Fitting a minibinder to carbon monoxide dehydrogenase

An arginine stands out on one helix of our target, a positive charge beside a broad, greasy surface of strands and helices. The target is a sequence from a Chloroflexota carbon monoxide dehydrogenase, and the binder has 81 residues. Nothing here has been made or tested: all structures and binding effects are computed.

Target: MRFEGTTDIAAPRERVWAFLTDPVAVSSCGPDVQRVDVLDPEHFKVVARAGVGPIRATFAFDVHFVELHPPTHGVIRARGQAPGSAVEMTNTLELADQGPAQTSVRWTSDVVVNGTIASVGARLMQGAADKITKQVFACIKSKLEATPATAAASSDGSGAT

Starting binder: GLDPYSFLFFFFFPFERGFRYFFALALIVEYANGEGADEVLKALNKLSDDELVDFFDGLMDEDTDDDELEETFRELLRRSN

Predicted complex (target, then binder):
Amino acid sequence: MRFEGTTDIAAPRERVWAFLTDPVAVSSCGPDVQRVDVLDPEHFKVVARAGVGPIRATFAFDVHFVELHPPTHGVIRARGQAPGSAVEMTNTLELADQGPAQTSVRWTSDVVVNGTIASVGARLMQGAADKITKQVFACIKSKLEATPATAAASSDGSGAT
Amino acid sequence: GLDPYSFLFFFFFPFERGFRYFFALALIVEYANGEGADEVLKALNKLSDDELVDFFDGLMDEDTDDDELEETFRELLRRSN
């Protein structure tokens, strides 16, 4: 199954790229990630939490860079496993300059679910994907358009008398 | 200059919620254990797409004890019959 979206952000492409690659900034719009283990420069393991009522578990995803062309294009593949089932997601990101302080963000996600839960899992992820994608990109757009790059000026420690 | 590890974050945070649904479903199937897993999957498959998402959102966002979770499964199975 495939998901895709495009959003326009009133910010320079360099600033959009910097935000999307800053873990502190992006985490204000993202889910709770517990740990990232760097296995090598192109392979990472991400540990996250999930819960259903009183049932809580940690899960890991393997992440590989497929293509990386900063500040415009990236392709990443991620894989997760559960007993008798697996999920693979191949994500693309494209940033296009649309003029001064204007960037177009286009992305796609190709998702494959295999195994025992594949039928229900595919429907669940498809039903949730549009909602999740819209919420996340709306948050990113809001943060980038509301927070100019000059916020650090007040923290310079000037000796005001 | 951007480091390769910095690039990781803009692909994971937006999409990790989709993986969370996958793992939540896997947890429910493991909890139902054995024969109950097939019945739960059949019942979930009868829900509309919106009902299916709402079912998991409710379970993932609330403090639900074992009795409440079991009653939720019983209600799901009764509805599918």

That arginine is R123, which pairs with binder D49. Each candidate mutates the working design, the best binder so far. Mutated residues are always the binder's, and the residues they touch are the target's.

We begin with F7V+Y21K. F7, in the opening loop, touches target W17, F65 and L68; Y21, in the first helix, touches L124, A128 and I132. Would you keep this candidate or drop it? Drop it; predicted binding suffers. V7 retains only F65 and K21 loses I132, so thinner packing may contribute, though neither mutation can be blamed alone.

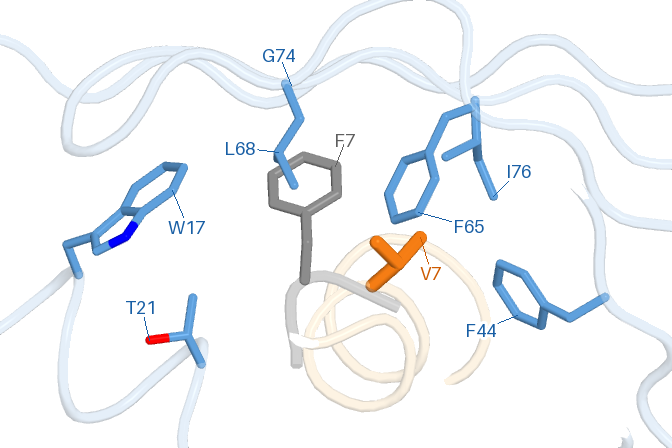
F7V near target W17, F65 and L68, with the old side chain gray, the new one orange and target residues blue. The close-ups each come from a single predicted structure, whose polar contacts are dashed; the text follows the consensus of the predictions, so the two can differ.

F9Y+F23L alters the first helix, where F9 meets target P23, and F23 meets F59, F61, G80, Q81 and A82. Does it reduce binding? Yes, in the prediction. Y9 adds V26, but L23 reaches only A50 and F59. Short, branched leucine probably cannot span to the loop beyond Q81.

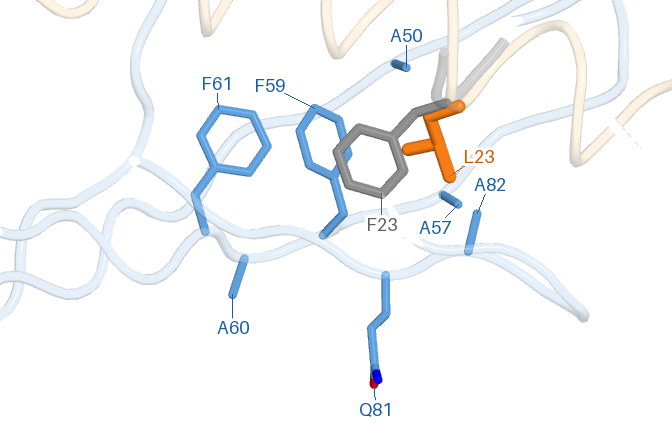
F23L near target F59, F61, Q81 and A82.

L8F+F9Y includes a loop position, where L8 touches target V36, F44 and V63; F9 rests on P23. Does it render the binder less effective? No, it is predicted to be more effective. F8 touches V46 and V63, Y9 stays on P23, and binder F15 gains F61. A larger ring may suit these greasy strands, and F23L now looks the likelier culprit before. Both mutations enter the working design.

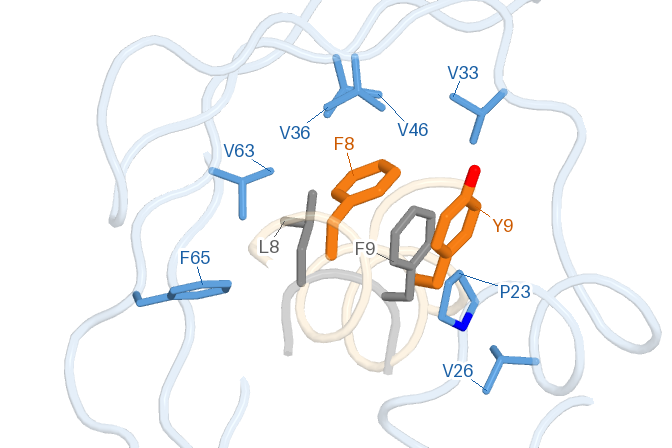
L8F+F9Y near target P23, V46 and V63.

In E16L+L47G, first-helix E16 only grazes target P31, A48 and R49, while loop residue L47 hydrogen-bonds to R123 through its backbone. Is binding unchanged? No, computed binding falls steeply. L16 meets P31 and F61, and G47 keeps the bond. Binder F7, F8 and F12 lose contacts, but the size of the fall remains unexplained.

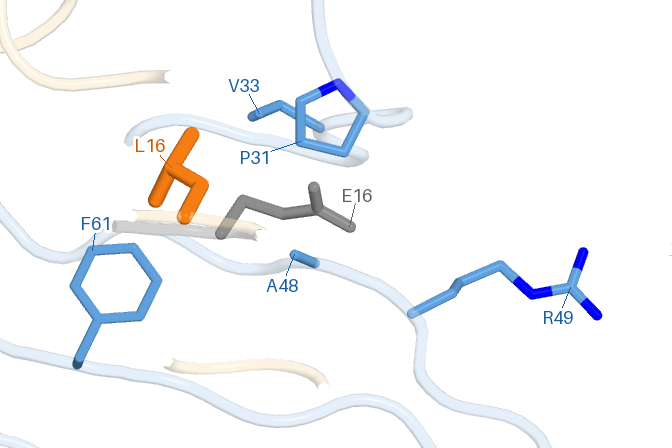
E16L near target P31, R49 and F61.

D3A+F13Y changes D3, a loop residue without steady contact, and first-helix F13, which touches target C29, G30, P31 and V136. Would you keep it? Yes; predicted binding improves. A3 remains free, while Y13 hydrogen-bonds to the backbone of V26 and retains most of its packing. Finding a partner for the hydroxyl plausibly helps, though removing D3's charge may too. Both mutations join the working design.

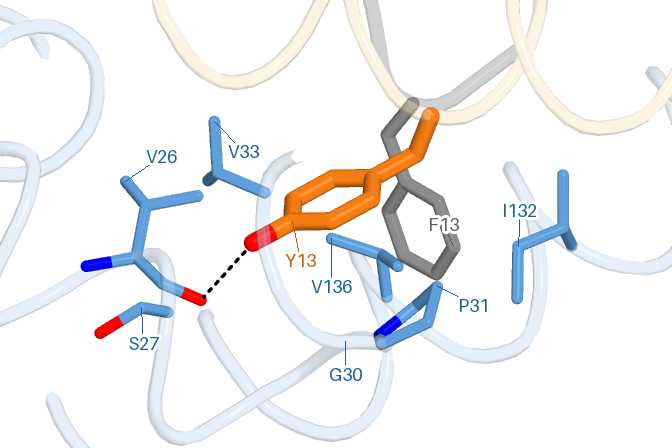
F13Y near target V26, G30, P31 and V136.

Y5F+S6G lies in the opening loop, where Y5 touches target F44 and S6 has no steady partner. Does it reduce binding? No, modelled binding holds. F5 brushes F44 and F65, and G6 brushes L20 and T21, suggesting a loosely held edge. Ties leave the working design as it is.

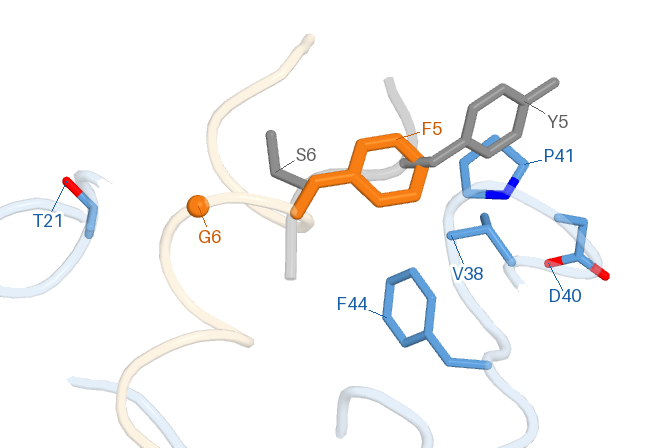
Y5F+S6G near target T21 and F44, with the old binder laid onto the new pose.

L2K+F10Y changes L2, now without steady contact in its loop, and first-helix F10, which meets target L20, L93 and F137. Is the binder less effective? Yes, it is predicted to be. K2 stays free and Y10 adds I140, but gains no hydrogen bond. An unpartnered hydroxyl among greasy residues may be the cost.

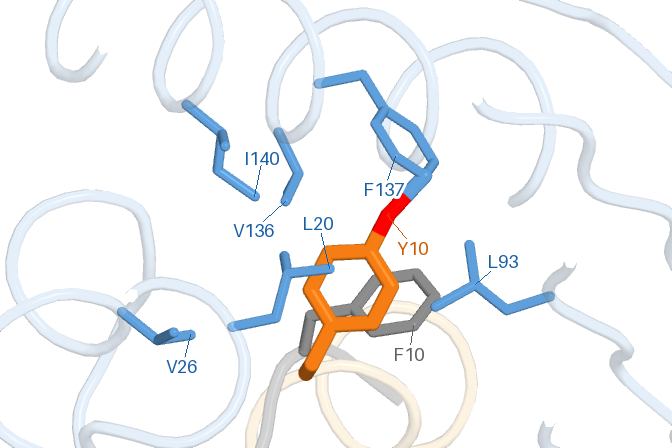
F10Y near target L20, L93, F137 and I140.

Take F7V+F10M, with F7 now against target F65 and F10 against L20, L93 and F137. Does it leave binding unchanged? Yes, about the same by prediction. V7 shifts to L68, and M10 retains L20 and F137. Position 10 seems to need a nonpolar side chain more than a ring.

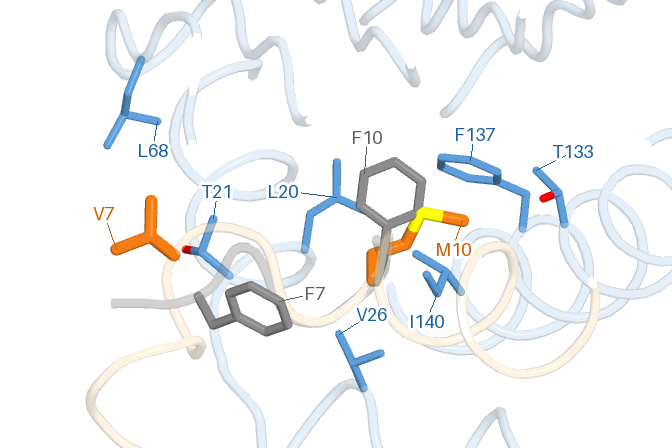
F7V+F10M near target L20, L68 and F137.

L25Y+L27N replaces first-helix leucines: L25 touches target I117, V120 and L124, and L27 touches A57. Keep or drop? Drop it; the prediction is far worse. No reliable bound arrangement emerges, so new contacts cannot be read. Crowding at 25 or polarity at 27 might disrupt the fit.

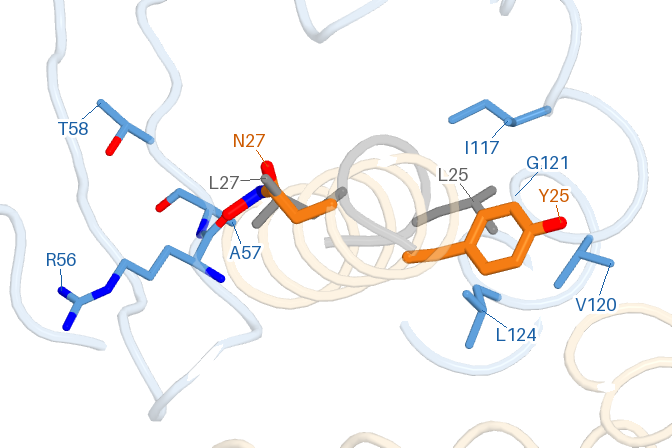
L25Y+L27N with target A57, I117, V120 and L124.

S6G+F22Y changes the unpartnered S6 and first-helix F22, nestled among target A82, S85, V87, I117 and M125. Does it reduce binding? Yes, predicted binding drops sharply. G6 skims the surface around T21; Y22 hydrogen-bonds to S85 and gains V113 and G121, but loses A82 and M125. Since S6G was tolerated earlier, the hydroxyl may be displacing the ring.

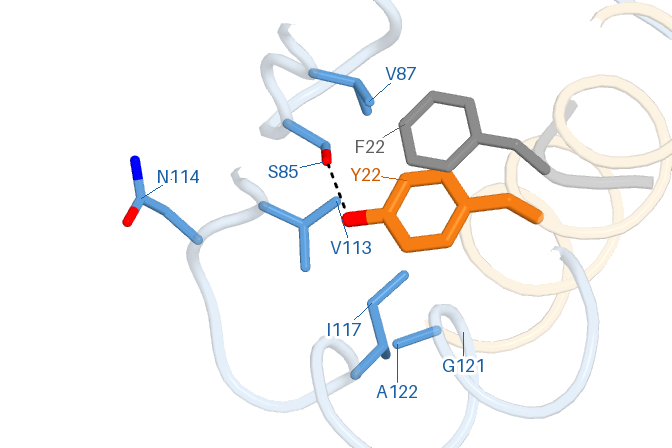
F22Y near target S85, V87, V113 and I117.

S6G+E62P pairs the same free serine with E62, a later loop residue grazing target R56. Is the binder less effective? Yes, according to the prediction. Both new residues make only glancing contact, and binder F19 loses F59. Proline may constrain the loop or remove a useful charge near R56.

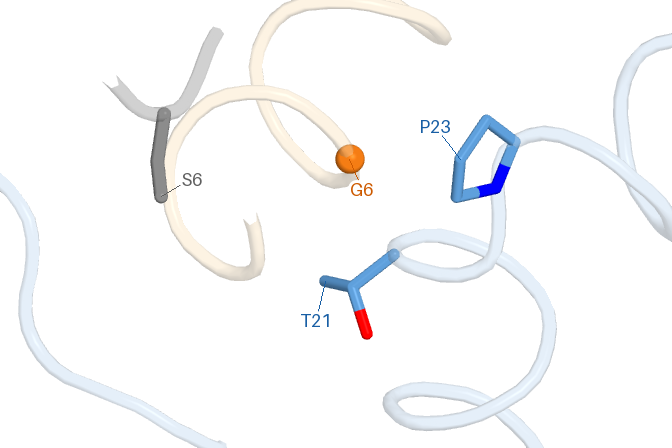
S6G near target T21 and P23, with the old binder laid onto the new pose.

In F8Y+D66N, F8 now only brushes target F65 and I76, and D66, in the fourth helix, touches P54. Is binding unchanged? Yes, computed binding hardly moves. Y8 brushes F65 and N66 keeps P54, so neither position seems demanding in this pose.

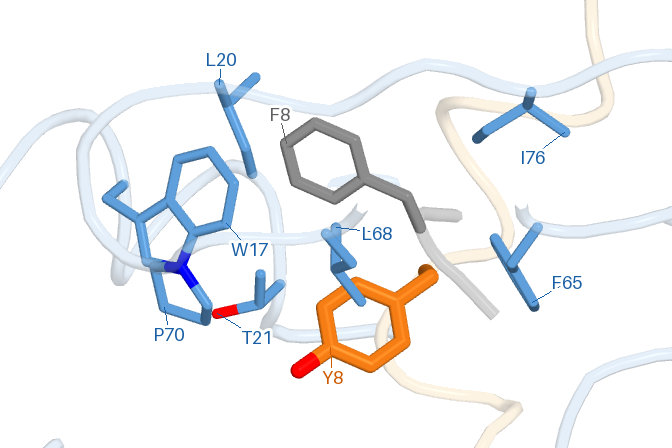
F8Y near target F65 and I76.

F15Y+R20G alters the first helix. F15 lies across target strands at F61, V63, I76, R77, A78, M89 and N91, and R20 touches A50 and F59. Would you keep it? No; predicted binding suffers. Y15 hydrogen-bonds to N91 and the I76 backbone but loses V63 and R77, while G20 makes little contact. The bonds may not repay the lost packing, and glycine can weaken a helix.

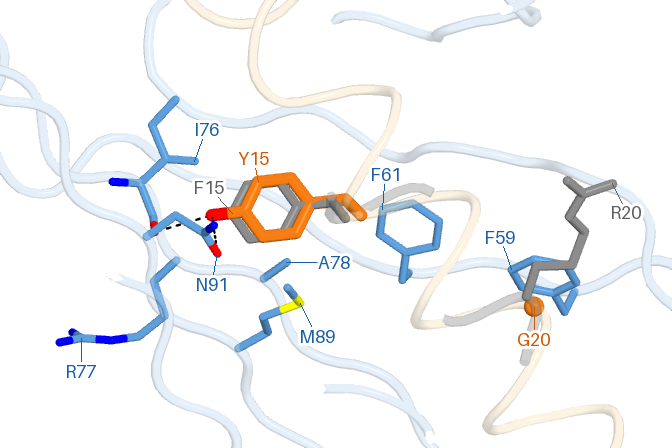
F15Y+R20G near target F59, I76 and N91.

F15Q+R20F revisits F15 on those strands and R20 beside target A50 and F59. Does it reduce binding? Yes, modelled binding declines. Q15 retains only I76 and M89, and F20 only A50. Both candidates fit a preference for phenylalanine at 15, but both also remove R20.

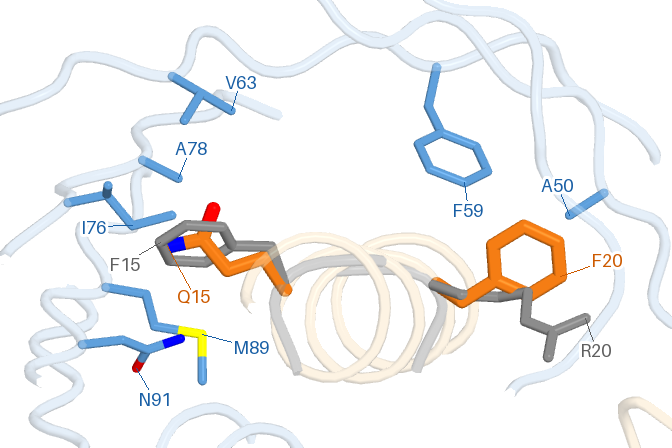
F15Q+R20F near target A50, I76 and M89.

G18V+F23M changes first-helix G18, which grazes target M125, and F23, which touches F59, Q81 and A82. Is the binder less effective? No, it is predicted to be equally effective. V18 meets M89, M125, A128 and A129, while M23 keeps F59 and A82. Methionine may reach where leucine cannot, or V18 may offset a loss.

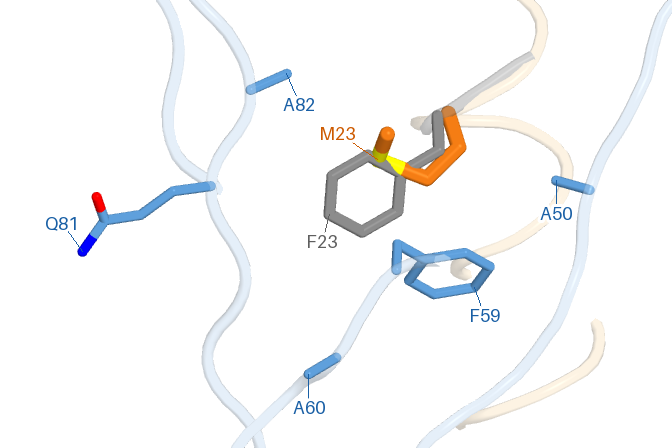
F23M near target F59, Q81 and A82.

In Y5F+Y31H, loop residue Y5 touches target F44, and Y31, late in the first helix, touches I55. Does binding stay unchanged? Yes, in the prediction. F5 adds V38, while H31 has no steady partner, suggesting the I55 contact is dispensable.

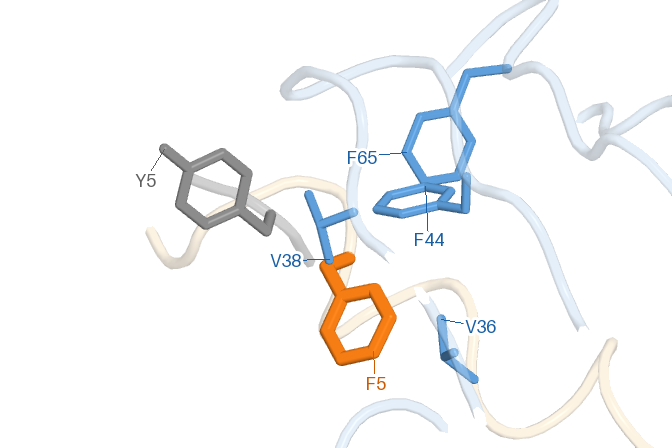
Y5F near target V38 and F44.

Y21D+Y31V replaces Y21, against target L124 and A128, and Y31, against I55. Keep or drop? Either way; predicted binding scarcely shifts. D21 retains L124, and V31 skims I55. Neither ring seems essential, so the F7V+Y21K setback may reflect lysine's charge more than lost packing.

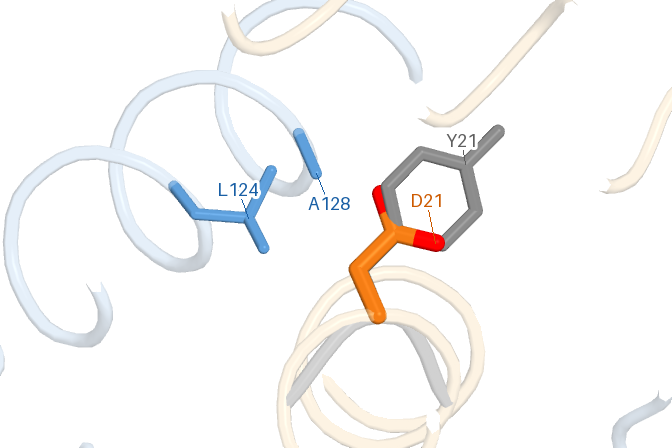
Y21D near target L124 and A128.

F8Y+F19V changes the lightly engaged F8 and first-helix F19, surrounded by target F59, F61, A78, R79, G80, V87 and M125. Does it reduce binding? Yes, predicted binding falls heavily. Y8 meets V36, F44 and V46, but V19 touches only F61 and M89. As F8Y was tolerated before, an underfilled pocket at 19 is the likely cause.

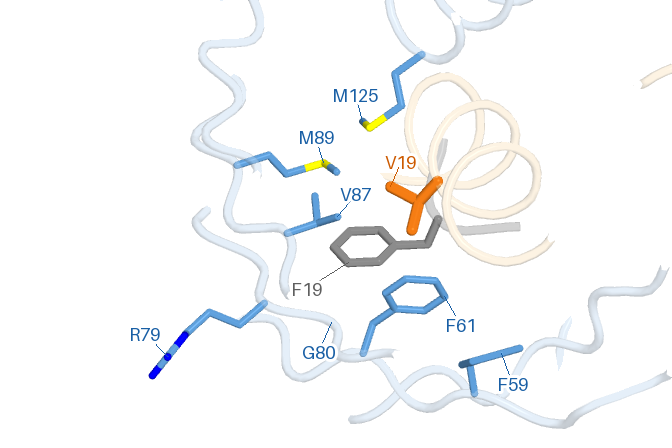
F19V near target F59, F61, V87 and M89.

The best design overall carries D3A+L8F+F9Y+F13Y. It is predicted to bind better than the start, with a confidently modelled interface.

Final binder: GLAPYSFFYFFFYPFERGFRYFFALALIVEYANGEGADEVLKALNKLSDDELVDFFDGLMDEDTDDDELEETFRELLRRSN

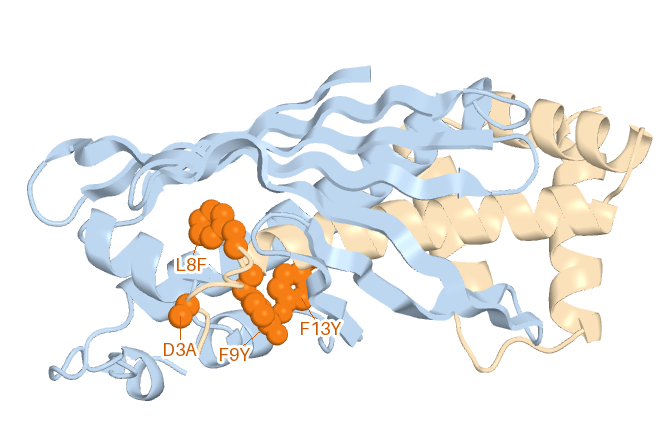
The final complex, with the target pale blue, the binder pale orange and side chains that differ from the start as orange spheres.

What does this target want? The predictions favor a greasy first helix, with phenylalanines at binder positions 15, 19 and 22 over the target's strands, long nonpolar side chains at 10 and 23, and leucines retained at 25 and 27. They favor tyrosine at 13, where the target's V26 backbone offers a hydrogen bond, and the F8 and Y9 pair. Binder N45 and D49 meet target R123, and D54 and D57 meet K131, though none of these is varied. Positions 5, 8 and 31 look forgiving.

The predictions disfavor shrinking F19, adding hydroxyls at 10, 15 or 22, and the combinations E16L+L47G and S6G+E62P. Because mutations come in pairs, each single-position lesson is an inference, but a new hydrogen bond seems most useful when the surrounding packing survives.